# Fitting a minibinder to a Collinsella PTS subunit IIA

How do you cover a helical surface where greasy side chains lie beside charged ones? A binder must shield the nonpolar atoms from water while leaving each charge either a partner or access to solvent. That is the problem posed by this site on subunit IIA of the PTS lactose/cellobiose transporter from Collinsella.

Target sequence: MTDEEVVMNLIVPAGTAKSAAIESIAAARKHDFERAEQLLAKADAAIVDAHEHQSESIRAVLNGEEDSGVSLIMVHGQDHLMNAITTIDLARQIVGLLHELSE

Starting minibinder, 93 residues: SDDDDDDDDDEEKLELFESLLESMAEFADRAEEEGFASSDEVRQKIRRYVSKIIKLIKKGVPGAEEVLKKEIKKTKGELAKLILEAFLSIISV

A model of the two together, with the target as the first chain:
């Protein structure tokens, strides 16, 4: 992946996912659980696309189609992707708890 | 002698770099606040900023790292901050 591709295919989706997950908590605090679930779904979708791009890059290296080096920006992108996944998981638990408490 | 104007060109590149960072960050923050961060139109505009900013980083703009760190500190939105931090990683390589 080029530096631009890492930013657009890993970093931007990770930021979008984190933003949507945080907003899902805000929506749940306002008792808008339908919107909270929509936001969590958007966050999940953004992460799936980022994972596919990373898997394709790894397969290309393993197949000898690209150089085998791991760039520092790809490591940074992977860190943010994992952070976004953790943020989504925690946000889902918080939304679920807020929903339970509202009933 | 070659007492030239390289400093003026570097200063112009640094001012352009800072302007692009500020514009991209403001756009991304607004898109995030208004709920448009996932739209194709927002992503295309962010990509255009990203392309220009990476080109300047690759040319080697003296002072770019300090300007970038300043922009990161004043940026509050998650999307813009992550993009700016990615640029810092590119400069470090």
């Amino acid at each position: 992946m080029t530096d631009e591709e890492v930013v657009m295919n890993l970093i931007v989706p990770a930021g979008t996912a984190k933003s949507a997950a945080i907003e899902s908590i805000a929506a749940a605090r306002k008792h808008d659980f339908e919107r909270a679930e929509q936001l969590l779904a958007k966050a999940d979708a953004a992460i799936v696309d980022a994972h596919e791009h990373q898997s394709e890059s790894i397969r290309a290296v393993l197949n000898g189609e690209e150089d085998s080096g791991v760039s520092l920006i790809m490591v940074h992108g992977q860190d943010h992707l994992m952070n976004a996944i953790t943020t989504i998981d925690l946000a889902r638990q918080i939304v679920g708890l807020l929903h339970e408490l509202s009933e | 002698s070659d007492d030239d104007d390289d400093d003026d060109d570097d200063e112009e590149k640094l001012e352009l770099f800072e302007s692009l960072l500020e514009s991209m960050a403001e756009f991304a923050d607004r898109a995030e606040e208004e709920g448009f961060a996932s739209s194709d139109e927002v992503r295309q505009k962010i990509r255009r900023y990203v392309s220009k900013i990476i080109k300047l980083i690759k040319k080697g703009v003296p002072g770019a790292e300090e300007v970038l760190k300043k922009e990161i500190k004043k940026t509050k939105g998650e999307l813009a901050k992550l993009i700016l931090e990615a640029f810092l990683s590119i400069i470090s390589v």

The site runs along one target helix from D3 to I22 and takes in a second around L72 to H80. The binder meets it mainly with helices 2 and 4. All structures and binding effects here come from computational prediction rather than measurement.

Each variant is built on, and compared with, the template, meaning the best design so far. Swaps are always in the binder, and target residues are labeled as such.

## I46W/L82S

I46, in helix 2, rests on target M8, while L82, in helix 4, lies against target A14 and H80. Placed in the template, I46W/L82S seems highly unfavorable to predicted binding.

W46 reaches target M8 and V12, S82 only grazes the surface, and binder F36 gains contact with target T16. Binder R43 loses its hydrogen bond to the backbone of target M8. The bulky indole may displace its neighbors, although this pair alone cannot assign the blame.

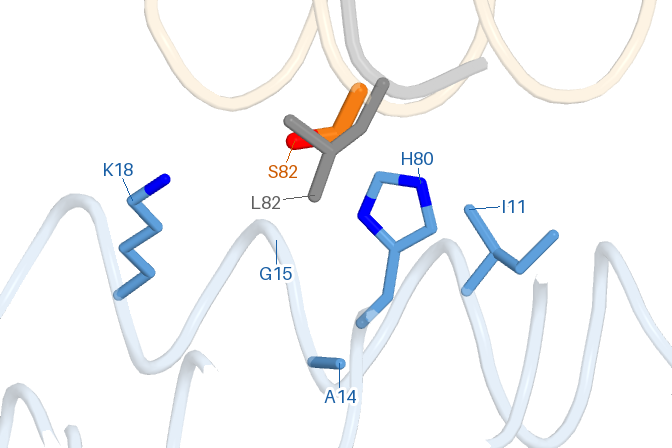
L82S near target I11, A14 and H80, with the old side chain gray, the new one orange and target residues blue. The close-ups each come from a single predicted structure, whose polar contacts are dashed; the description keeps to bonds found in a majority of the models.

## I54Y

I54, in helix 2, sits against target D3 and E4. The I54Y variant is predicted to bind the target worse.

Tyrosine touches the same two residues, but their salt bridges with binder K58 and R47 disappear, as does the contact of L82 with target A14. The larger ring probably disturbs the charge pairing around it.

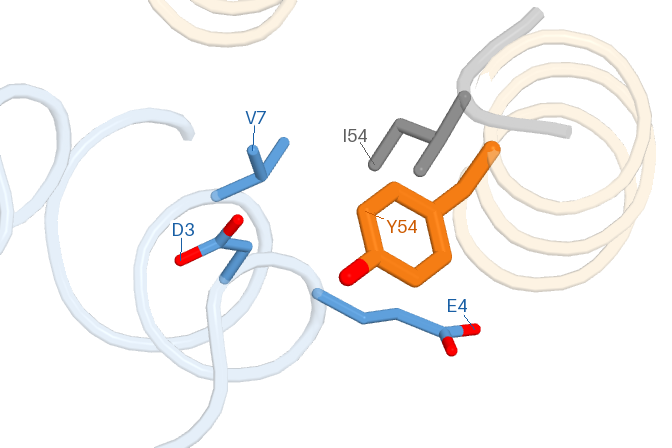
I54Y beside target D3, E4 and V7.

## R47Y/V50W/I54H

Along helix 2, R47 pairs with target E4 and leans on target M8, V50 covers target V7 and M8, and I54 meets target D3 and E4. Modeled here is R47Y/V50W/I54H, and it appears to impair binding severely.

The binder can no longer be placed reliably. Three rings on successive turns may be too much bulk for a closely fitting helix face.

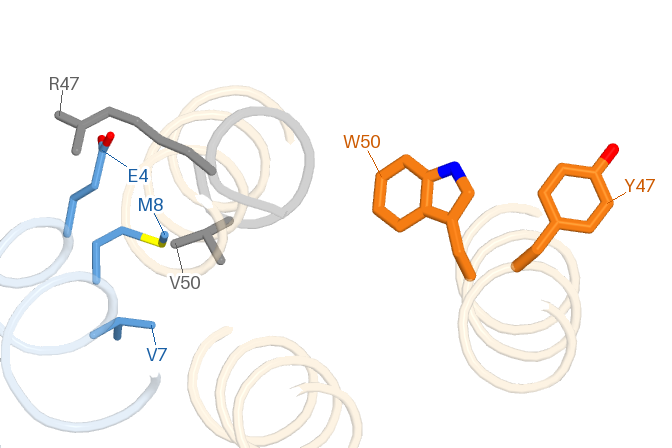
V50W and R47Y laid onto the template's pose, with target E4, V7 and M8.

## E32N

E32, in helix 1, touches target S19 and hydrogen-bonds to it. E32N leaves predicted binding essentially unchanged, and the template keeps glutamate.

The shorter asparagine retains the hydrogen bond but gives up the packing, and L82 slips off target A14. A serine hydroxyl can pair with an amide as well as a carboxylate, so the charge looks dispensable.

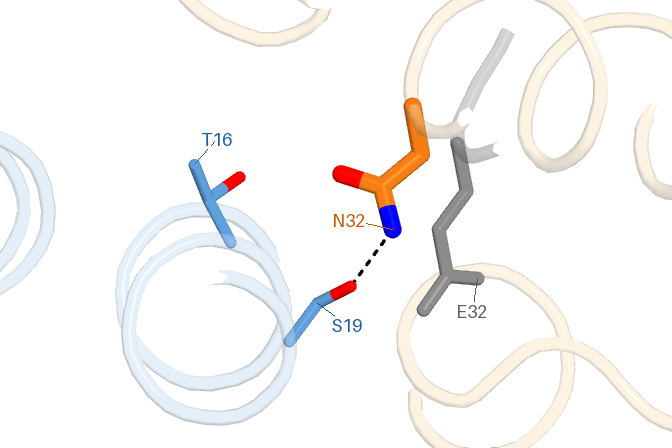
E32N beside target T16 and S19.

## L82S

L82, the helix 4 contact with target A14 and H80, now changes alone. In the template, L82S seems inconsequential for predicted binding.

Serine merely brushes target I11, G15 and H80, so the leucine's packing apparently contributes little. This also points to I46W as the likely cause of the earlier loss, either alone or in combination. Separating a pair of swaps can reveal what a contact map cannot.

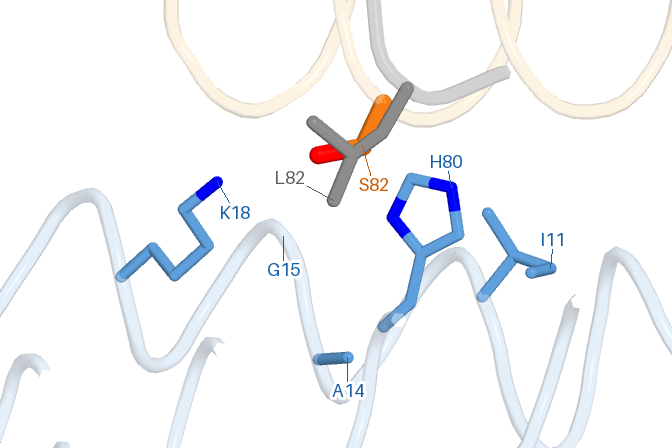
L82S among target I11, A14, G15 and H80.

## E32N/R43Y

E32 bonds to target S19, and R43, in helix 2, lies on target M8 and donates a hydrogen bond to its backbone. The E32N/R43Y variant is expected to bind about as well as the template.

N32 keeps its bond, while Y43 stays on target M8 and bonds to target N9 instead. Tyrosine plausibly substitutes because it too offers a packing surface with a polar tip.

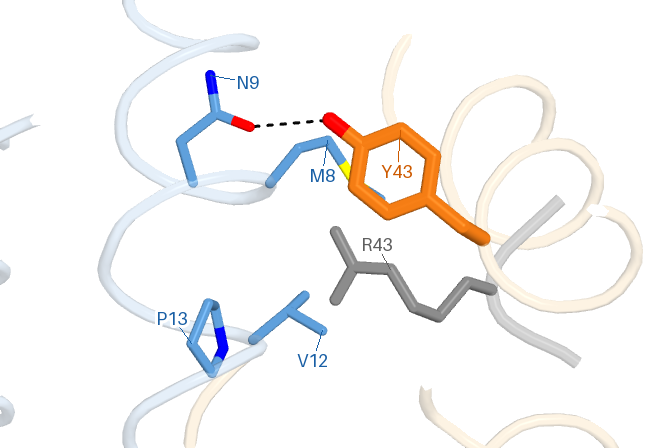
R43Y near target M8, N9 and V12.

## V50A/S51D/A86H

In helix 2, V50 covers target V7 and M8 and S51 hydrogen-bonds to target E4. In helix 4, A86 sits on target I11. When V50A/S51D/A86H is modeled, binding appears greatly impaired.

No dependable bound arrangement emerges, and each swap is a suspect. Alanine removes nonpolar surface, aspartate puts an acid beside an acid, and histidine needs far more room than a methyl group.

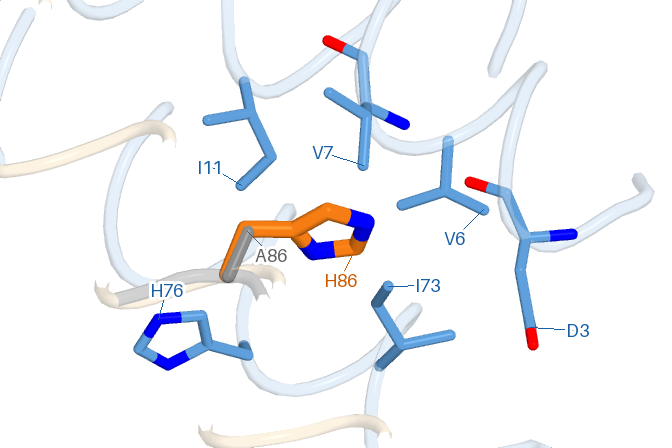
A86H overlaid on the template's pose, near target V7, I11, I73 and H76.

## S51H/E85H/I90N

S51 bonds to target E4. In helix 4, E85 skims target H76 and H80, and I90 rests against target D3 and I73. S51H/E85H/I90N sharply weakens predicted binding.

The binder's position is too uncertain to read contacts from. A polar amide may cover target I73 poorly, but either histidine could also contribute.

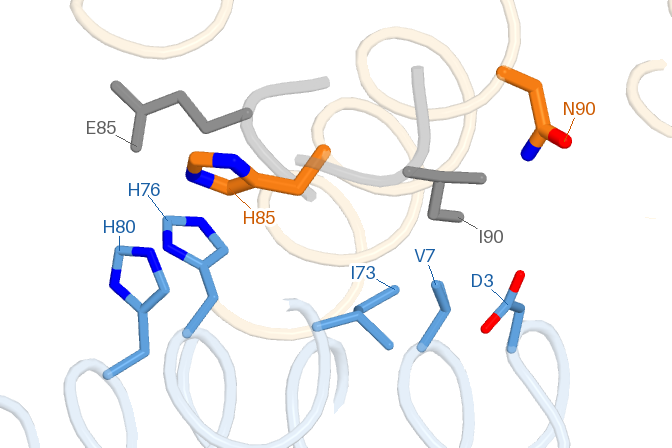
I90N and E85H laid onto the template's pose, with target D3, I73, H76 and H80.

## R47V/E85S

R47 forms a salt bridge with target E4 and lies across target M8, whereas E85 hardly reaches target H76 and H80. Introduced into the template, R47V/E85S seems strongly unfavorable to computed binding.

The prediction settles on no clear complex. R47V is the likelier culprit, since a short valine cannot bond to a carboxylate, but neither swap is tested alone.

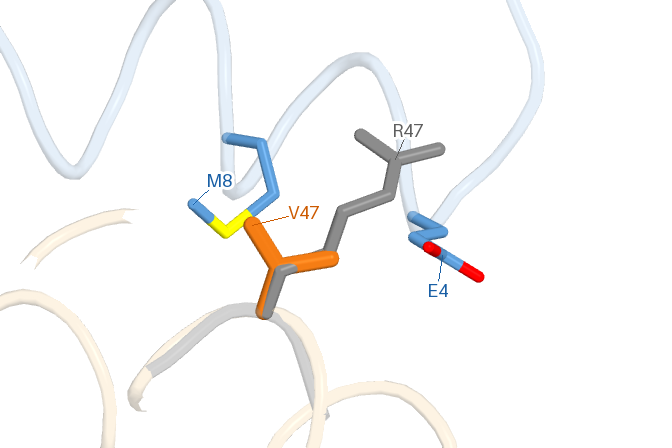
R47V overlaid on the template's pose, beside target E4 and M8.

## A28S/R43K

A28, in helix 1, has no lasting contact with the target, while R43 packs against target M8 and bonds to its backbone. The A28S/R43K variant is predicted to bind about equally well.

S28 stays out of contact, K43 scarcely touches target M8, and L82 leaves target A14. The backbone hydrogen bond goes at little apparent cost, suggesting that it is not a main anchor.

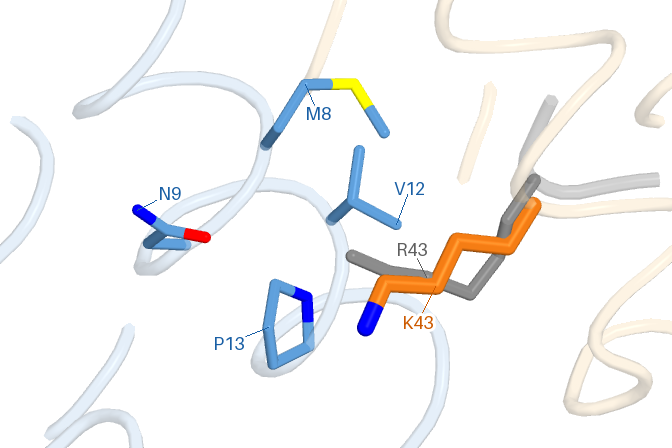
R43K near target M8, N9 and V12.

## R43L/E85Q/I90S

R43 engages target M8, E85 grazes target H76 and H80, and I90 covers target D3 and I73. The modeled change is R43L/E85Q/I90S, and it appears to impair binding.

L43 and Q85 make only glancing contacts, and S90 makes no steady one. Binder I83 and A86 pick up target V7 and I73, respectively, but K58 loses target D3 and L82 loses target A14. Since position 43 tolerates other swaps, the missing isoleucine is a reasonable, unproven explanation.

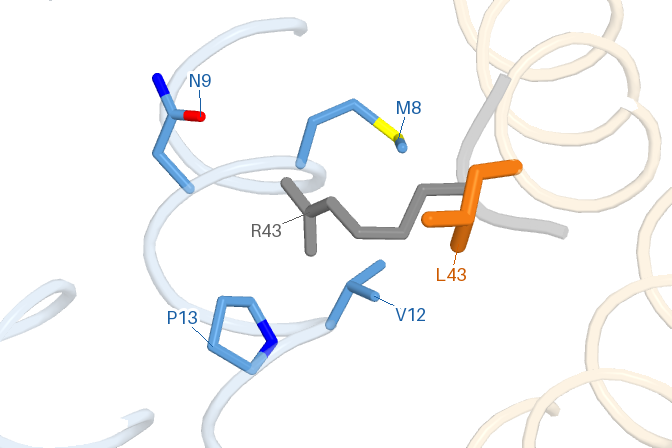
R43L near target M8, N9 and V12.

## L79R/A86N/V93I

In helix 4, L79 lies over target V12 and G15, and A86 over target I11. V93, in the terminal loop, touches target L72. L79R/A86N/V93I greatly weakens binding in the prediction.

There is no trustworthy placement to inspect. V93I is conservative, so suspicion falls on the charge and the amide brought into a nonpolar patch, where they would shed water with few partners to compensate.

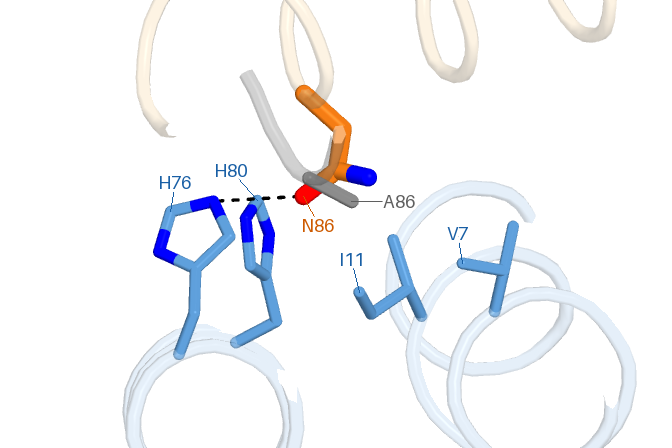
A86N among target V7, I11, H76 and H80.

## R47H/V93W

R47 pairs with target E4 and covers target M8, and V93 rests on target L72. In the template, R47H/V93W seems to make little difference to predicted binding.

H47 hydrogen-bonds to target E4 and packs against both of the arginine's partners, while W93 stays on target L72. A hydrogen bond can apparently stand in for the salt bridge, an option that valine lacks. The chain end probably has room for a large ring.

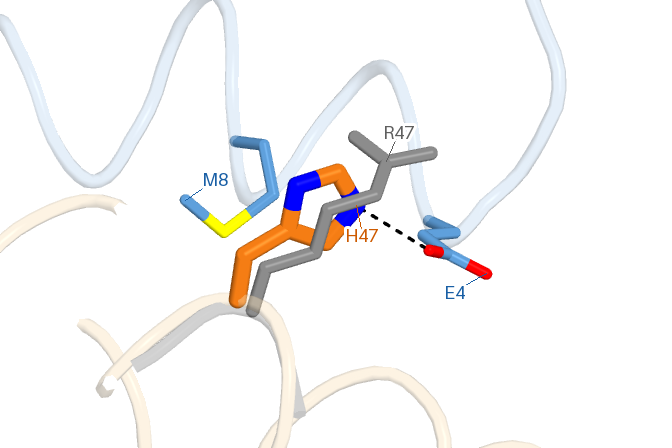
R47H beside target E4 and M8.

## V50L/E85N

V50 nestles against target V7 and M8, while E85 lies at the fringe by target H76 and H80. The V50L/E85N variant is predicted to bind far worse.

No well-defined complex results. Leucine may be too long or differently branched for the space valine fills. However, every variant that alters E85 also loses ground, so its sparse contacts do not rule it out.

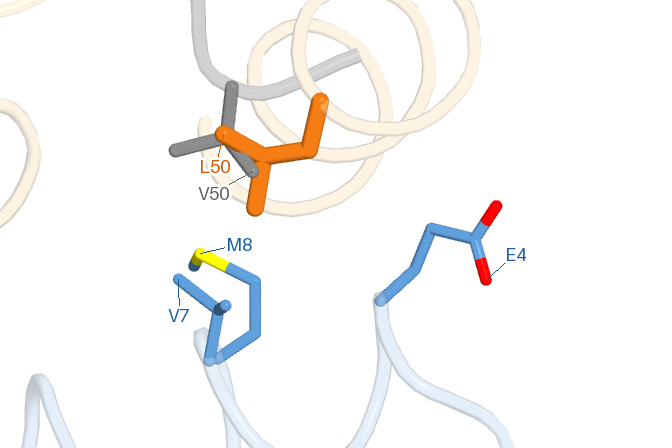
V50L beside target E4, V7 and M8.

## E34K/S38D/V93Q

E34, in helix 1, makes no steady target contact. Loop residue S38 brushes target T16, and V93 touches target L72. What is modeled is E34K/S38D/V93Q, and it appears to enhance binding, so all three swaps enter the template.

Q93 still touches target L72 and adds hydrogen bonds to target D3 and the backbone of target L72 and I73. D38 grazes target T16 and K42, K34 remains out of contact, and L82 loses target A14. The glutamine may fasten the chain end, though the gain belongs to the trio.

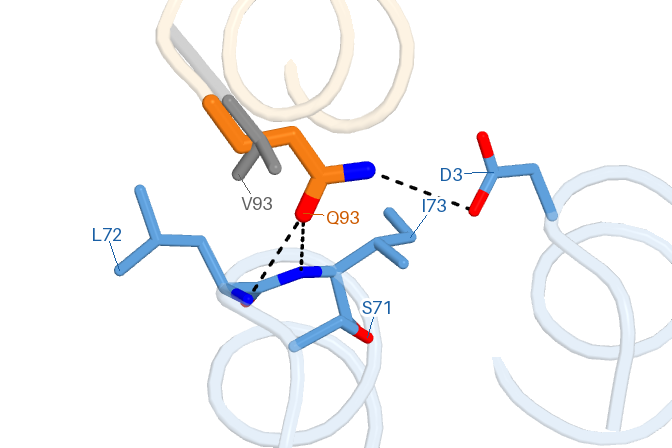
V93Q among target D3, S71, L72 and I73.

## E78I

E78, in helix 4, forms a salt bridge with target K18. E78I strengthens predicted binding and is carried forward.

Isoleucine packs against target K18 and I22. Exposed salt bridges often yield little because water competes for both charges. Covering the lysine's hydrocarbon stem and the neighboring isoleucine probably pays more.

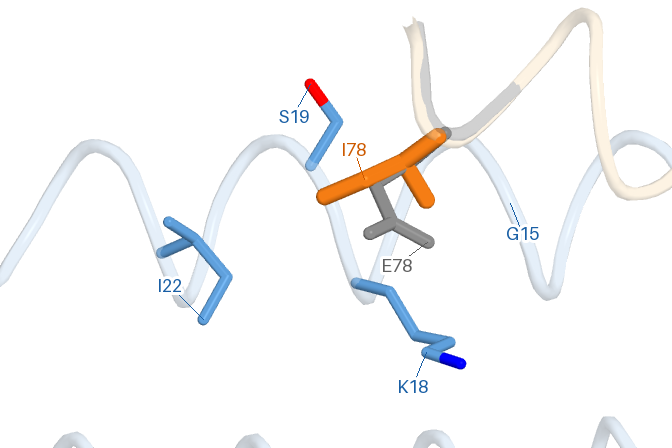
E78I beside target G15, K18, S19 and I22.

## I46N/I54Q

In helix 2, I46 lies on target M8, and I54 on target D3 and E4. Placed in the template, I46N/I54Q seems very unfavorable to modeled binding.

N46 still meets target M8, but Q54 hardly reaches target D3. K58 loses its salt bridge and S89 leaves target H76, while binder F36 gains target T16, S19 and K42. Such scattered changes suggest that the binder shifts when amides replace these nonpolar supports.

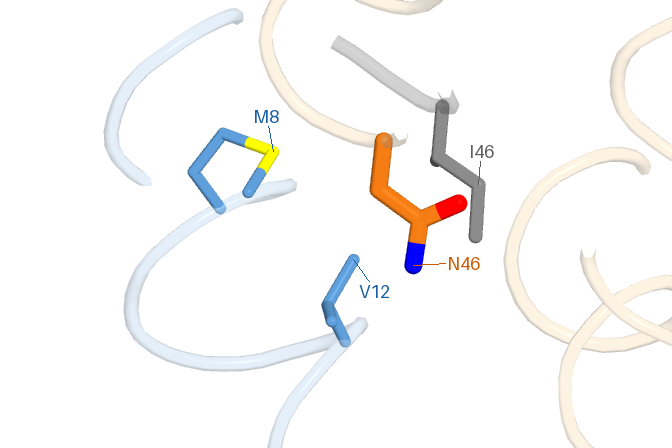
I46N beside target M8 and V12.

## K58A

K58, in helix 2, pairs with target D3. The K58A variant is expected to bind about equally well, and the template keeps lysine.

Alanine makes no lasting contact, while binder D38 gains a salt bridge with target K42. Either the original pair is worth little or the new one offsets it. Its loss alone is therefore unlikely to explain the earlier setbacks.

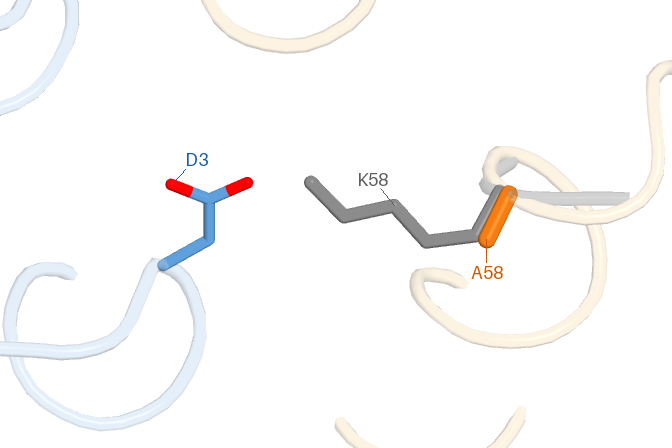
K58A near target D3.

## S51T/S89V

In the current template, S51 in helix 2 only skims target E4, and S89 in helix 4 touches target H76. Modeled together, S51T/S89V appears to enhance binding, and both swaps are kept.

T51 hydrogen-bonds to target E4, V89 spreads over target L72, I73 and H76, and D38 pairs with target K42. Threonine may hold its hydroxyl more steadily while valine buries more nonpolar surface, but their shares cannot be separated.

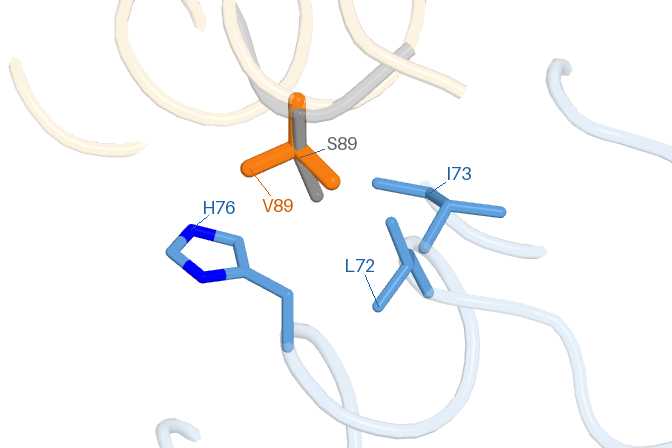
S89V among target L72, I73 and H76.

## E34K/S38D/S51T/E78I/S89V/V93Q together

The best design overall carries these six swaps. It is predicted to bind far better than the start, with a confidently modeled interface.

Final sequence: SDDDDDDDDDEEKLELFESLLESMAEFADRAEEKGFADSDEVRQKIRRYVTKIIKLIKKGVPGAEEVLKKEIKKTKGILAKLILEAFLVIISQ

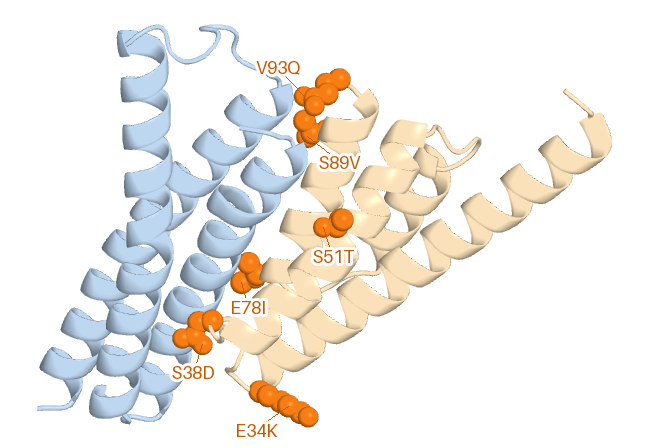
The whole final complex, with the target pale blue, the binder pale orange and side chains that differ from the start as orange spheres.

## What this target wants from a binder

The predictions favor a closely fitted nonpolar center. Binder I46 and V50 cover the patch at target V7 and M8, while L79, I83 and the small A86 cover target I11, V12 and G15. I54 and I90 extend this surface toward target D3. Every variant that resizes these side chains or makes them polar fares worse, although only position 54 is changed alone and I83 is untested.

The predicted gains come at the edges. The clearest is an aliphatic side chain at binder position 78, against target K18 and I22. Valine at 89 and glutamine at 93, near target L72 and I73, belong to favored combinations, as do threonine at 51 by target E4 and aspartate at 38 by target K42.

Binder position 47 appears to need a side chain that can bond to target E4 while covering target M8, such as arginine or histidine. Positions 32, 43, 58 and 82 look more forgiving, and the role of E85 remains unresolved. The predictions argue against extra bulk at 46, 50, 54 and 86, and against charged or polar groups facing the target's nonpolar stripe.